# Reviewing a minibinder against a Pelagibacterium response regulator

A tryptophan set in a loop is the most distinctive residue of this site on a response regulator from Pelagibacterium. Phenylalanines, prolines and arginines share the surface with it. All structures and outcomes here come from computation, not from experiment.

Target sequence: MPRQYEDPTRECILVAEDEYLIALGLRQAVLDHGARPIGPFAQVDEALAVLDGRQRVDGAILDINIAGRPVFPVARRLEELGVTFVFATGYDHWTIPRGHAGVERFEKPIDPHAVVSGLLAQLRACAPRGAERERPA

Starting binder sequence: MSRRERLRKFVNFLLYALEDEVDYMSDPEDREEARELVREVERNINDPRLWKRYARRMKELLVKYEGMYGPYIEEIYDRVV

Folding the sequences together gives this model.
């Protein structure tokens, strides 16, 4: 039975990740935090197709390497659209010093809830803008 | 994963990145260099003696067009190459 307290403005979170169990964990963590997952997508082109369509995307969680291809085209498209995103990346090689880059990174093995919580904290810090693209009909 | 396998995967990763970035390079000399390098790497992808050189050359082009990825690519390069 749907509850009246579901927020109709729930964040739509795109997930681009090709490792099956990580992708499922991220999807579930998005659901558990009251947001709506889009994907997960195991191919860069699938994620791009969504971003080029009409699906609302409020934030994204991206693995940097998706099936051997860098996620950079997806990240660039998200930047063009003004969509906040975070990286979830390989755990044994990929550390970035604090104070660099405007994009938060989470190293694998990841805690999916920490990743989603971090992304949602960023989205909610910007929430007062309330940008709507569509005009009233 | 062996050191050689990791280097090969990184070379392939950079090759994809360069293919994706070439049309966004504002300097036409860099665009032409990037296109030629992509072709050269593709022709010689199975020659491990060239992988470190290709990784260096591709990384140098990619980081010139610094966005969020340059420092990340540098860090991986330092660990893999």
């Amino acid at each position: 039975m749907p509850r009246q307290y579901e927020d109709p403005t729930r964040e739509c979170i795109l997930v681009a990740e090709d490792e099956y169990l990580i992708a499922l964990g991220l999807r579930q963590a998005v659901l558990d935090h009251g947001a709506r997952p889009i994907g997960p997508f195991a191919q860069v082109d699938e994620a791009l197709a969504v971003l080029d369509g009409r699906q609302r995307v409020d934030g994204a969680i991206l693995d940097i390497n998706i099936a051997g291809r860098p996620v950079f085209p997806v990240a660039r498209r998200l930047e063009e659209l003004g969509v906040t995103f975070v990286f979830a990346t390989g755990y044994d090689h990929w550390t970035i010093p604090r104070g660099h880059a405007g994009v938060e990174r989470f190293e694998k093995p990841i805690d999916p809830h920490a990743v989603v919580s971090g992304l949602l904290a960023q989205l909610r810090a910007c929430a007062p803008r309330g940008a709507e693209r569509e005009r009233p009909a | 994963m062996s050191r050689r396998e990791r280097l090969r995967k990184f070379v392939n990763f950079l090759l994809y990145a360069l293919e994706d970035e070439v049309d966004y390079m504002s300097d036409p000399e860099d665009r032409e260099e990037a296109r030629e390098l992509v072709r050269e790497v593709e022709r010689n992808i199975n020659d491990p003696r060239l992988w470190k050189r290709y990784a260096r050359r591709m990384k140098e082009l990619l980081v010139k067009y610094e966005g969020m990825y340059g420092p990340y690519i540098e860090e991986i390069y330092d660990r893999v190459v």

The starting design is a helical minibinder of 81 residues with no reliable modelled position on the target. Each candidate is compared with the reference, meaning the best design so far.

## F13W and Y72I

Under F13W and Y72I, predicted binding is better, and this candidate becomes the reference. The binder now has a defined pose. Its W13, on helix 1, lies against target I64, N65, R69, P70, F72 and W94, while its I72, on helix 4, meets target I64, F72, F87 and H100. A broad indole and a branched aliphatic side chain plausibly suit this largely nonpolar surface, though neither can take sole credit.

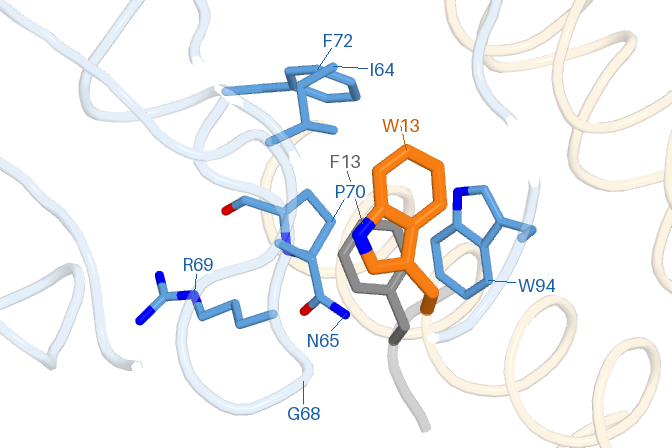
F13W, with the old side chain gray, the new one orange, and target residues including I64, F72 and W94 blue. Dashes in these pictures mark polar contacts in a single prediction; the text follows the consensus of the predictions, so the two can differ.

## R6L and I72E

Against the reference, R6L with I72E is predicted to make a far poorer binder, and both are dropped. Binder R6 had rested on target W94, but now no dependable pose emerges. A likely cause is the cost of burying a carboxylate where the isoleucine met target F72 and F87.

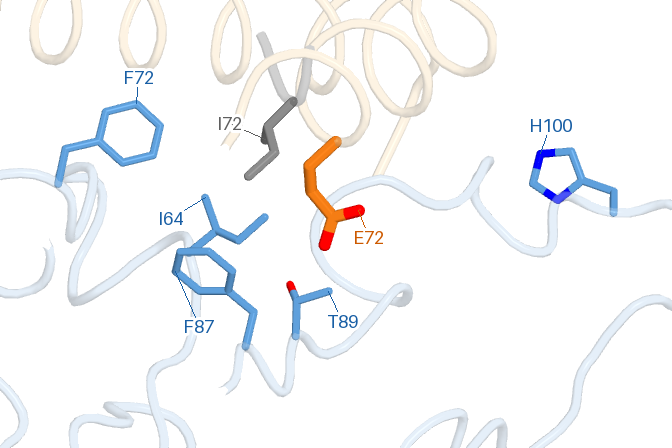
I72E beside target I64, F72, F87 and H100.

## M1P and E21M

M1P with E21M is probably tighter than the reference in the model, and both carry forward. At the binder's N terminus, packing against target H93 gives way to a glancing contact with target D92. Binder M21 only brushes target R76, where the glutamate formed a salt bridge. These thinner contacts do not explain the gain.

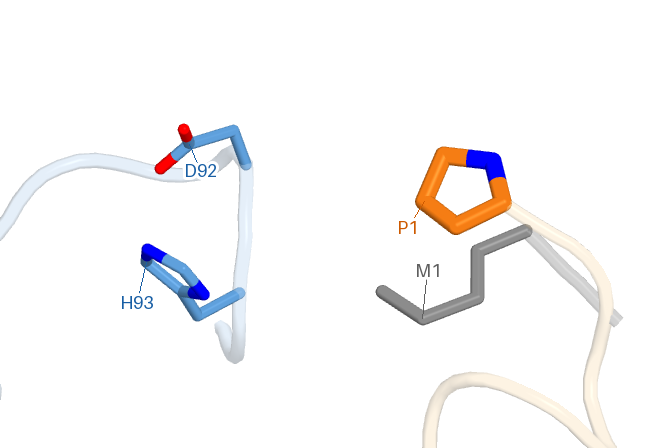
M1P near target D92 and H93.

## M21E, Y65L and D78N

I'd call M21E, Y65L and D78N a predicted win for binding, and they make the new reference. Binder E21 recovers its salt bridge with target R76, and the binder's loop residue L65 grazes that arginine, whereas Y65 had no lasting contact. Binder position 78 stays off the interface.

Helix 4 adjusts too: its M68 reaches target F85 and F87, while its Y69 leaves target F87 and hydrogen-bonds to the backbone of target R76. Some of the benefit may therefore be indirect.

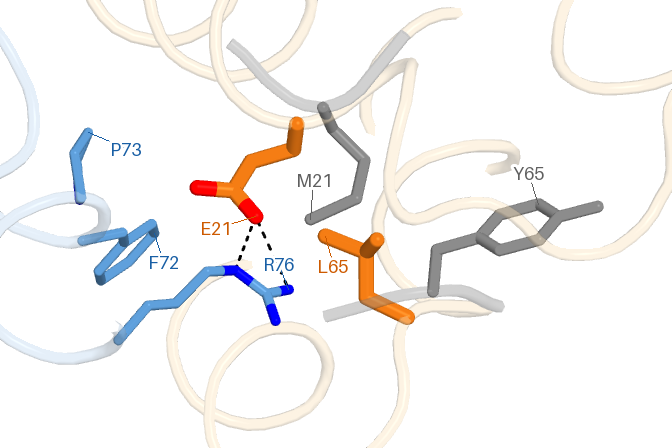
M21E and Y65L with target F72, P73 and R76.

## W13F and L65Y

Under W13F and L65Y, modelled binding is far worse, so the reference stands. Binder F13 touches the same residues as the tryptophan, while binder Y65 loses the light contact with target R76 and binder E21 stops packing there. The smaller ring may fill its space less well, or the tyrosine may disturb the loop, but the contacts hardly account for so large a drop.

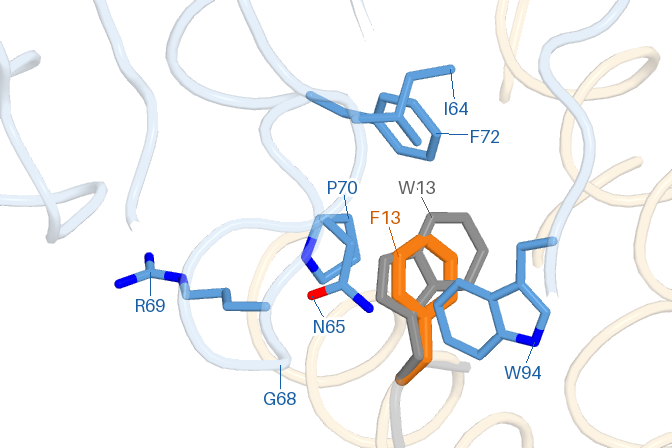
W13F among target I64, R69, P70, F72 and W94.

## K9F, F10I and A17G

Compared with the reference, K9F, F10I and A17G are expected to give a much poorer binder and are not kept. Binder F9 gains packing on target W94 as binder position 10 largely loses it. Binder G17 skims target P70 as alanine did, but glycine may destabilize helix 1. The pose moves, and packing is lost from binder E21 and Y69 to target R76 and from binder I76 to target I96.

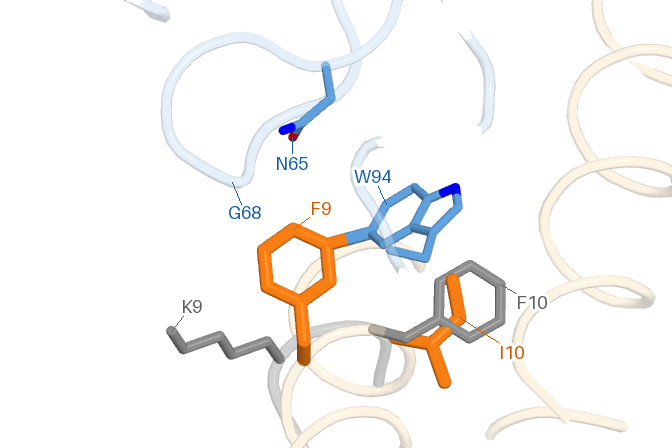
K9F and F10I near target N65, G68 and W94, with the old binder laid onto the new pose.

## D20Y and R79L

I flag D20Y with R79L as probably far looser in the model, and the reference holds. Binder Y20 still rests on target P73 but cannot replace the aspartate's salt bridge with target R69. Binder L79 finds target Y91, giving up the arginine's hydrogen bond to the target T95 backbone and its contact with target P97. Nonpolar contact seems a poor exchange for these polar links.

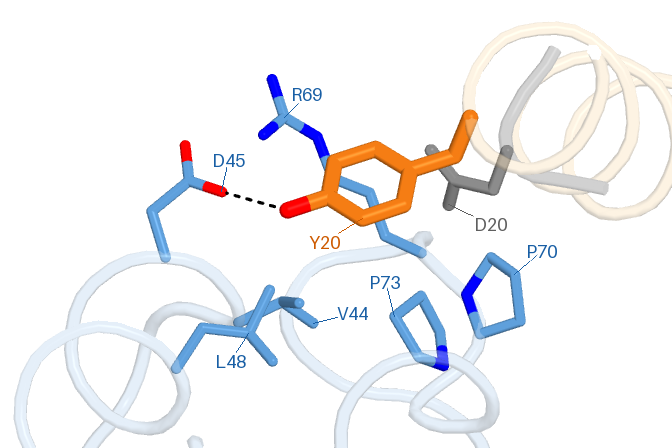
D20Y beside target R69, P70 and P73.

## W13L and V80F

I'd call W13L with V80F a heavy loss for predicted binding, and neither is retained. Binder L13 keeps target R69, P70 and W94 but no longer reaches target I64, N65 or F72. Binder F80 adds target H93, while binder R79 slips off target P97. Leucine is probably too small to span the surface that the indole covers.

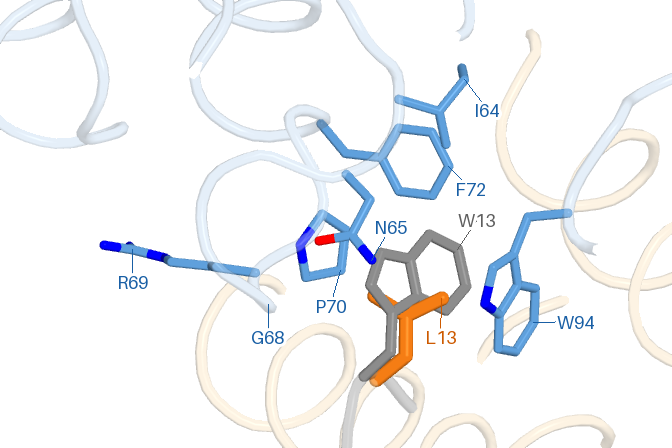
W13L among target I64, N65, P70, F72 and W94.

## Y24F and M68R

With Y24F and M68R, computed binding is much worse, and the candidate is set aside. Binder F24 still lies against target R76. Binder R68 forms a salt bridge with target E79 and keeps target F85, but loses the methionine's contacts with target F87 and V103. Binder E21, I76 and R79 also shed contacts. The new ion pair apparently cannot repay the lost packing.

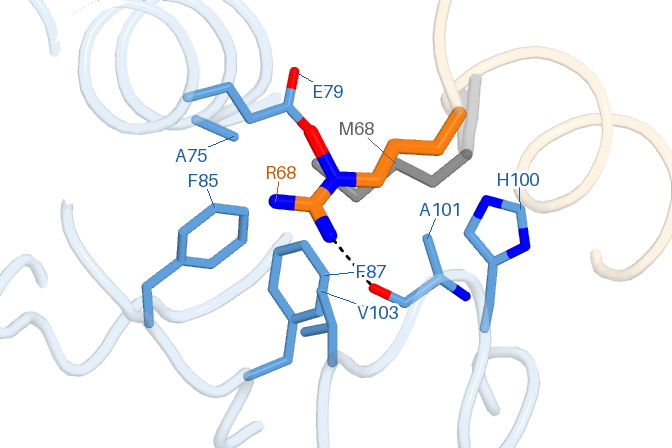
M68R with target E79, F85, F87 and V103.

## D20S and I72A

Against the reference, D20S with I72A is predicted to leave a far weaker binder, so both are discarded. The model cannot place this candidate with confidence. Serine lacks the charge that paired with target R69, and alanine lacks the bulk that met target F72, F87 and R105. Either loss could be responsible.

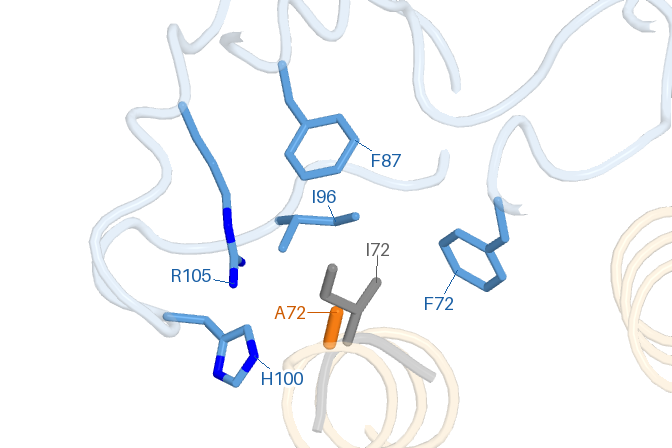
I72A near target F72, F87 and R105, with the variant laid onto the earlier design's pose.

## I72E and R79M

I72E with R79M gets flagged as probably much looser in the prediction, and the reference stays. Again there is no trustworthy pose. Methionine cannot supply the arginine's side-chain hydrogen bond to target T95. Glutamate at binder position 72 has now failed alongside different partners, which strengthens the inference that charge is unwelcome against target F72 and F87.

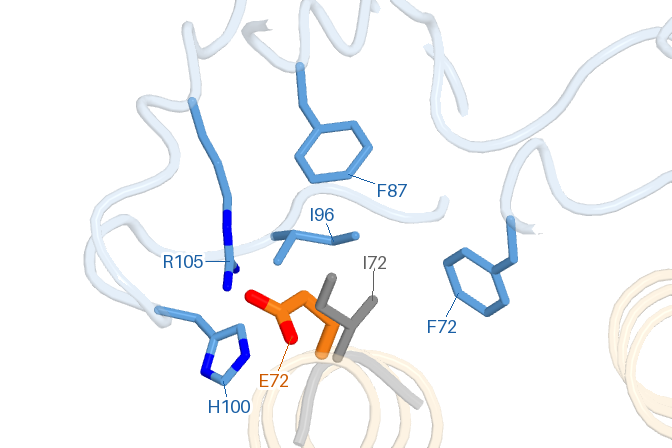
I72E near target F72, F87 and R105, with the variant overlaid on the earlier design's pose.

## E75L and R79H

I'd call E75L with R79H a loss for expected binding, and the pair is left behind. Binder L75 touches target V103, where the glutamate had packed against target P97 and paired with target R105. Binder H79 makes no persistent contact, perhaps because histidine is too short to reach the target T95 backbone.

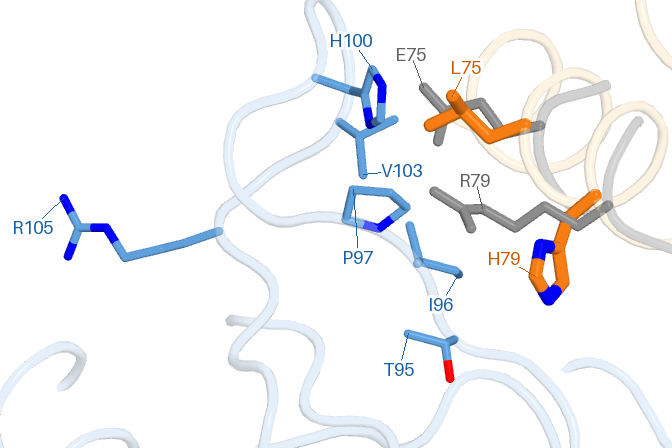
E75L and R79H with target T95, P97, V103 and R105.

## A17W, I76W and R79N

Under A17W, I76W and R79N, predicted binding is far worse, and the reference is unchanged. No convincing pose remains. Binder A17 had lightly touched target P70, and binder I76 had sat against target W94 and I96, so tryptophans may overcrowd these places. Asparagine also lacks the reach of binder R79.

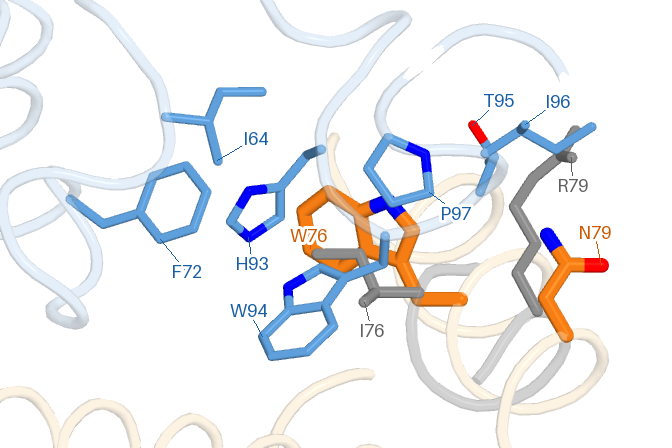
I76W and R79N near target W94, T95, I96 and P97, with the variant laid onto the earlier design's pose.

## M68I and I76M

Relative to the reference, M68I with I76M is predicted to make a better binder, and both are adopted. Binder I68 keeps target F85, F87 and V103 and adds target A101. Binder M76 stays on target W94 but releases target I96. A compact, branched side chain may fit the hydrophobic strand surface better, although the two replacements are not tested separately.

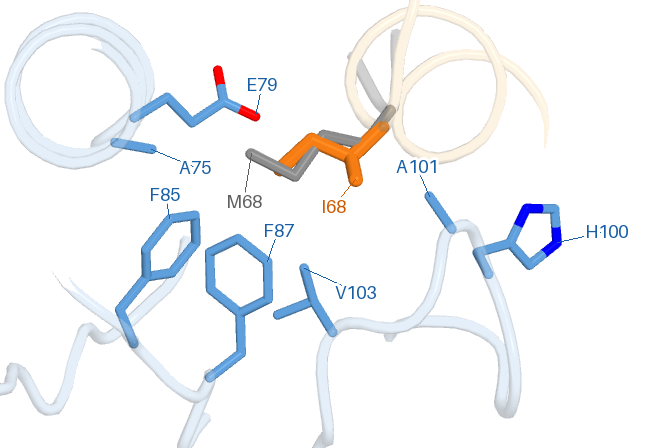
M68I against target F85, F87, A101 and V103.

## Y24E and I68W

I flag Y24E with I68W as probably far looser than the new reference in the model, and neither carries forward. Binder E24 gains a salt bridge with target R76, but binder E21 loses its packing on target F72 and R76. Binder W68 picks up target F72, A75 and a hydrogen bond to target E79, while abandoning target A101 and V103. The indole may be too bulky here, and the neighboring glutamates may compete for one arginine.

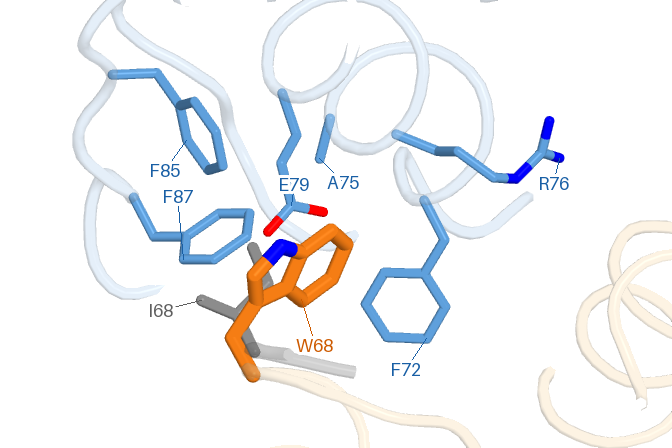
I68W among target F72, A75, E79, F85 and F87, with the old binder laid onto the new pose.

## F10Y, Y24G and E75D

I'd call F10Y, Y24G and E75D a large predicted loss for binding, and the reference remains. Binder Y10 and D75 preserve contact with target W94 and P97, respectively. Binder G24 no longer touches target R76, binder E21 loses packing, and binder Y69 loses its hydrogen bond to target E79. Trading a ring for a flexible glycine within helix 1 is the likeliest cause.

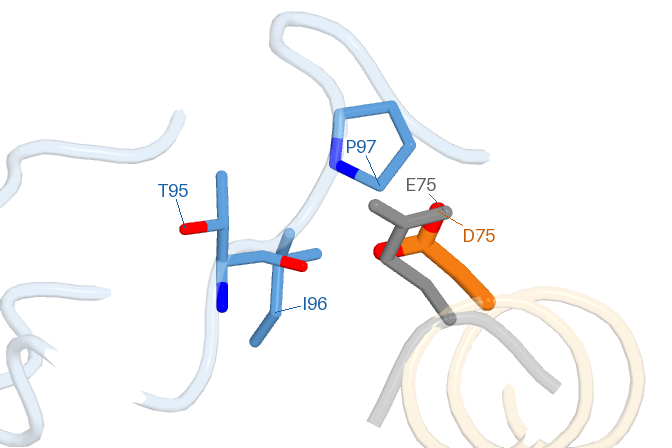
E75D beside target T95, I96 and P97.

## The resulting design

The best design is the candidate that introduces M68I and I76M, and it is predicted to bind far better than the start. In all, it carries M1P, F13W, Y65L, M68I, Y72I, I76M and D78N.

Final binder sequence: PSRRERLRKFVNWLLYALEDEVDYMSDPEDREEARELVREVERNINDPRLWKRYARRMKELLVKLEGIYGPIIEEMYNRVV

Its confidently modelled interface is built from helices 1 and 4.

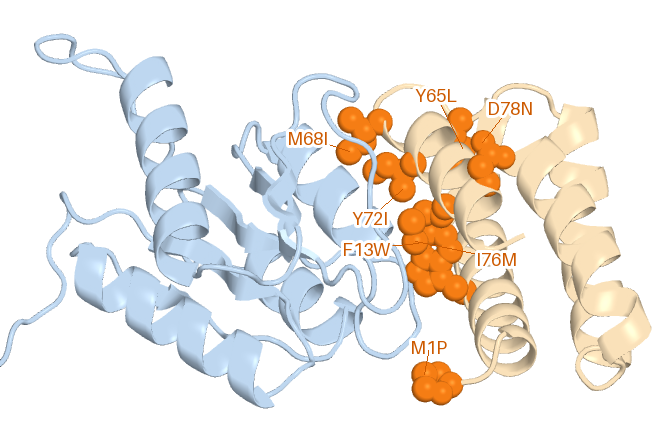
The whole final complex, with the target pale blue, the binder pale orange, and side chains that differ from the start as orange spheres.

## What this target wants from a binder

Every candidate combines replacements, so preferences at single positions are inferred. The predictions favor a hydrophobic center: tryptophan at binder position 13 reaching target I64, F72 and W94, isoleucine at binder 72 against target F72 and F87, and a medium-sized nonpolar side chain at binder 68 over target F85, F87 and V103. Binder F10 and M76 cover target W94, and binder Y69 adds packing and hydrogen bonds at target R76 and E79.

Around that center, they favor acids at binder 20 and probably 21 to pair with target R69 and R76, and tyrosine at binder 24 against target R76. Binder E75 and R79 appear worth keeping along the target loop that holds T95 and P97.

The predictions argue against an acidic or very small side chain at binder 72, anything smaller than tryptophan at binder 13, arginine or tryptophan at binder 68, tryptophans at binder 17 and 76, and glycine within helix 1. They also discourage gaining a salt bridge at the expense of established hydrophobic packing.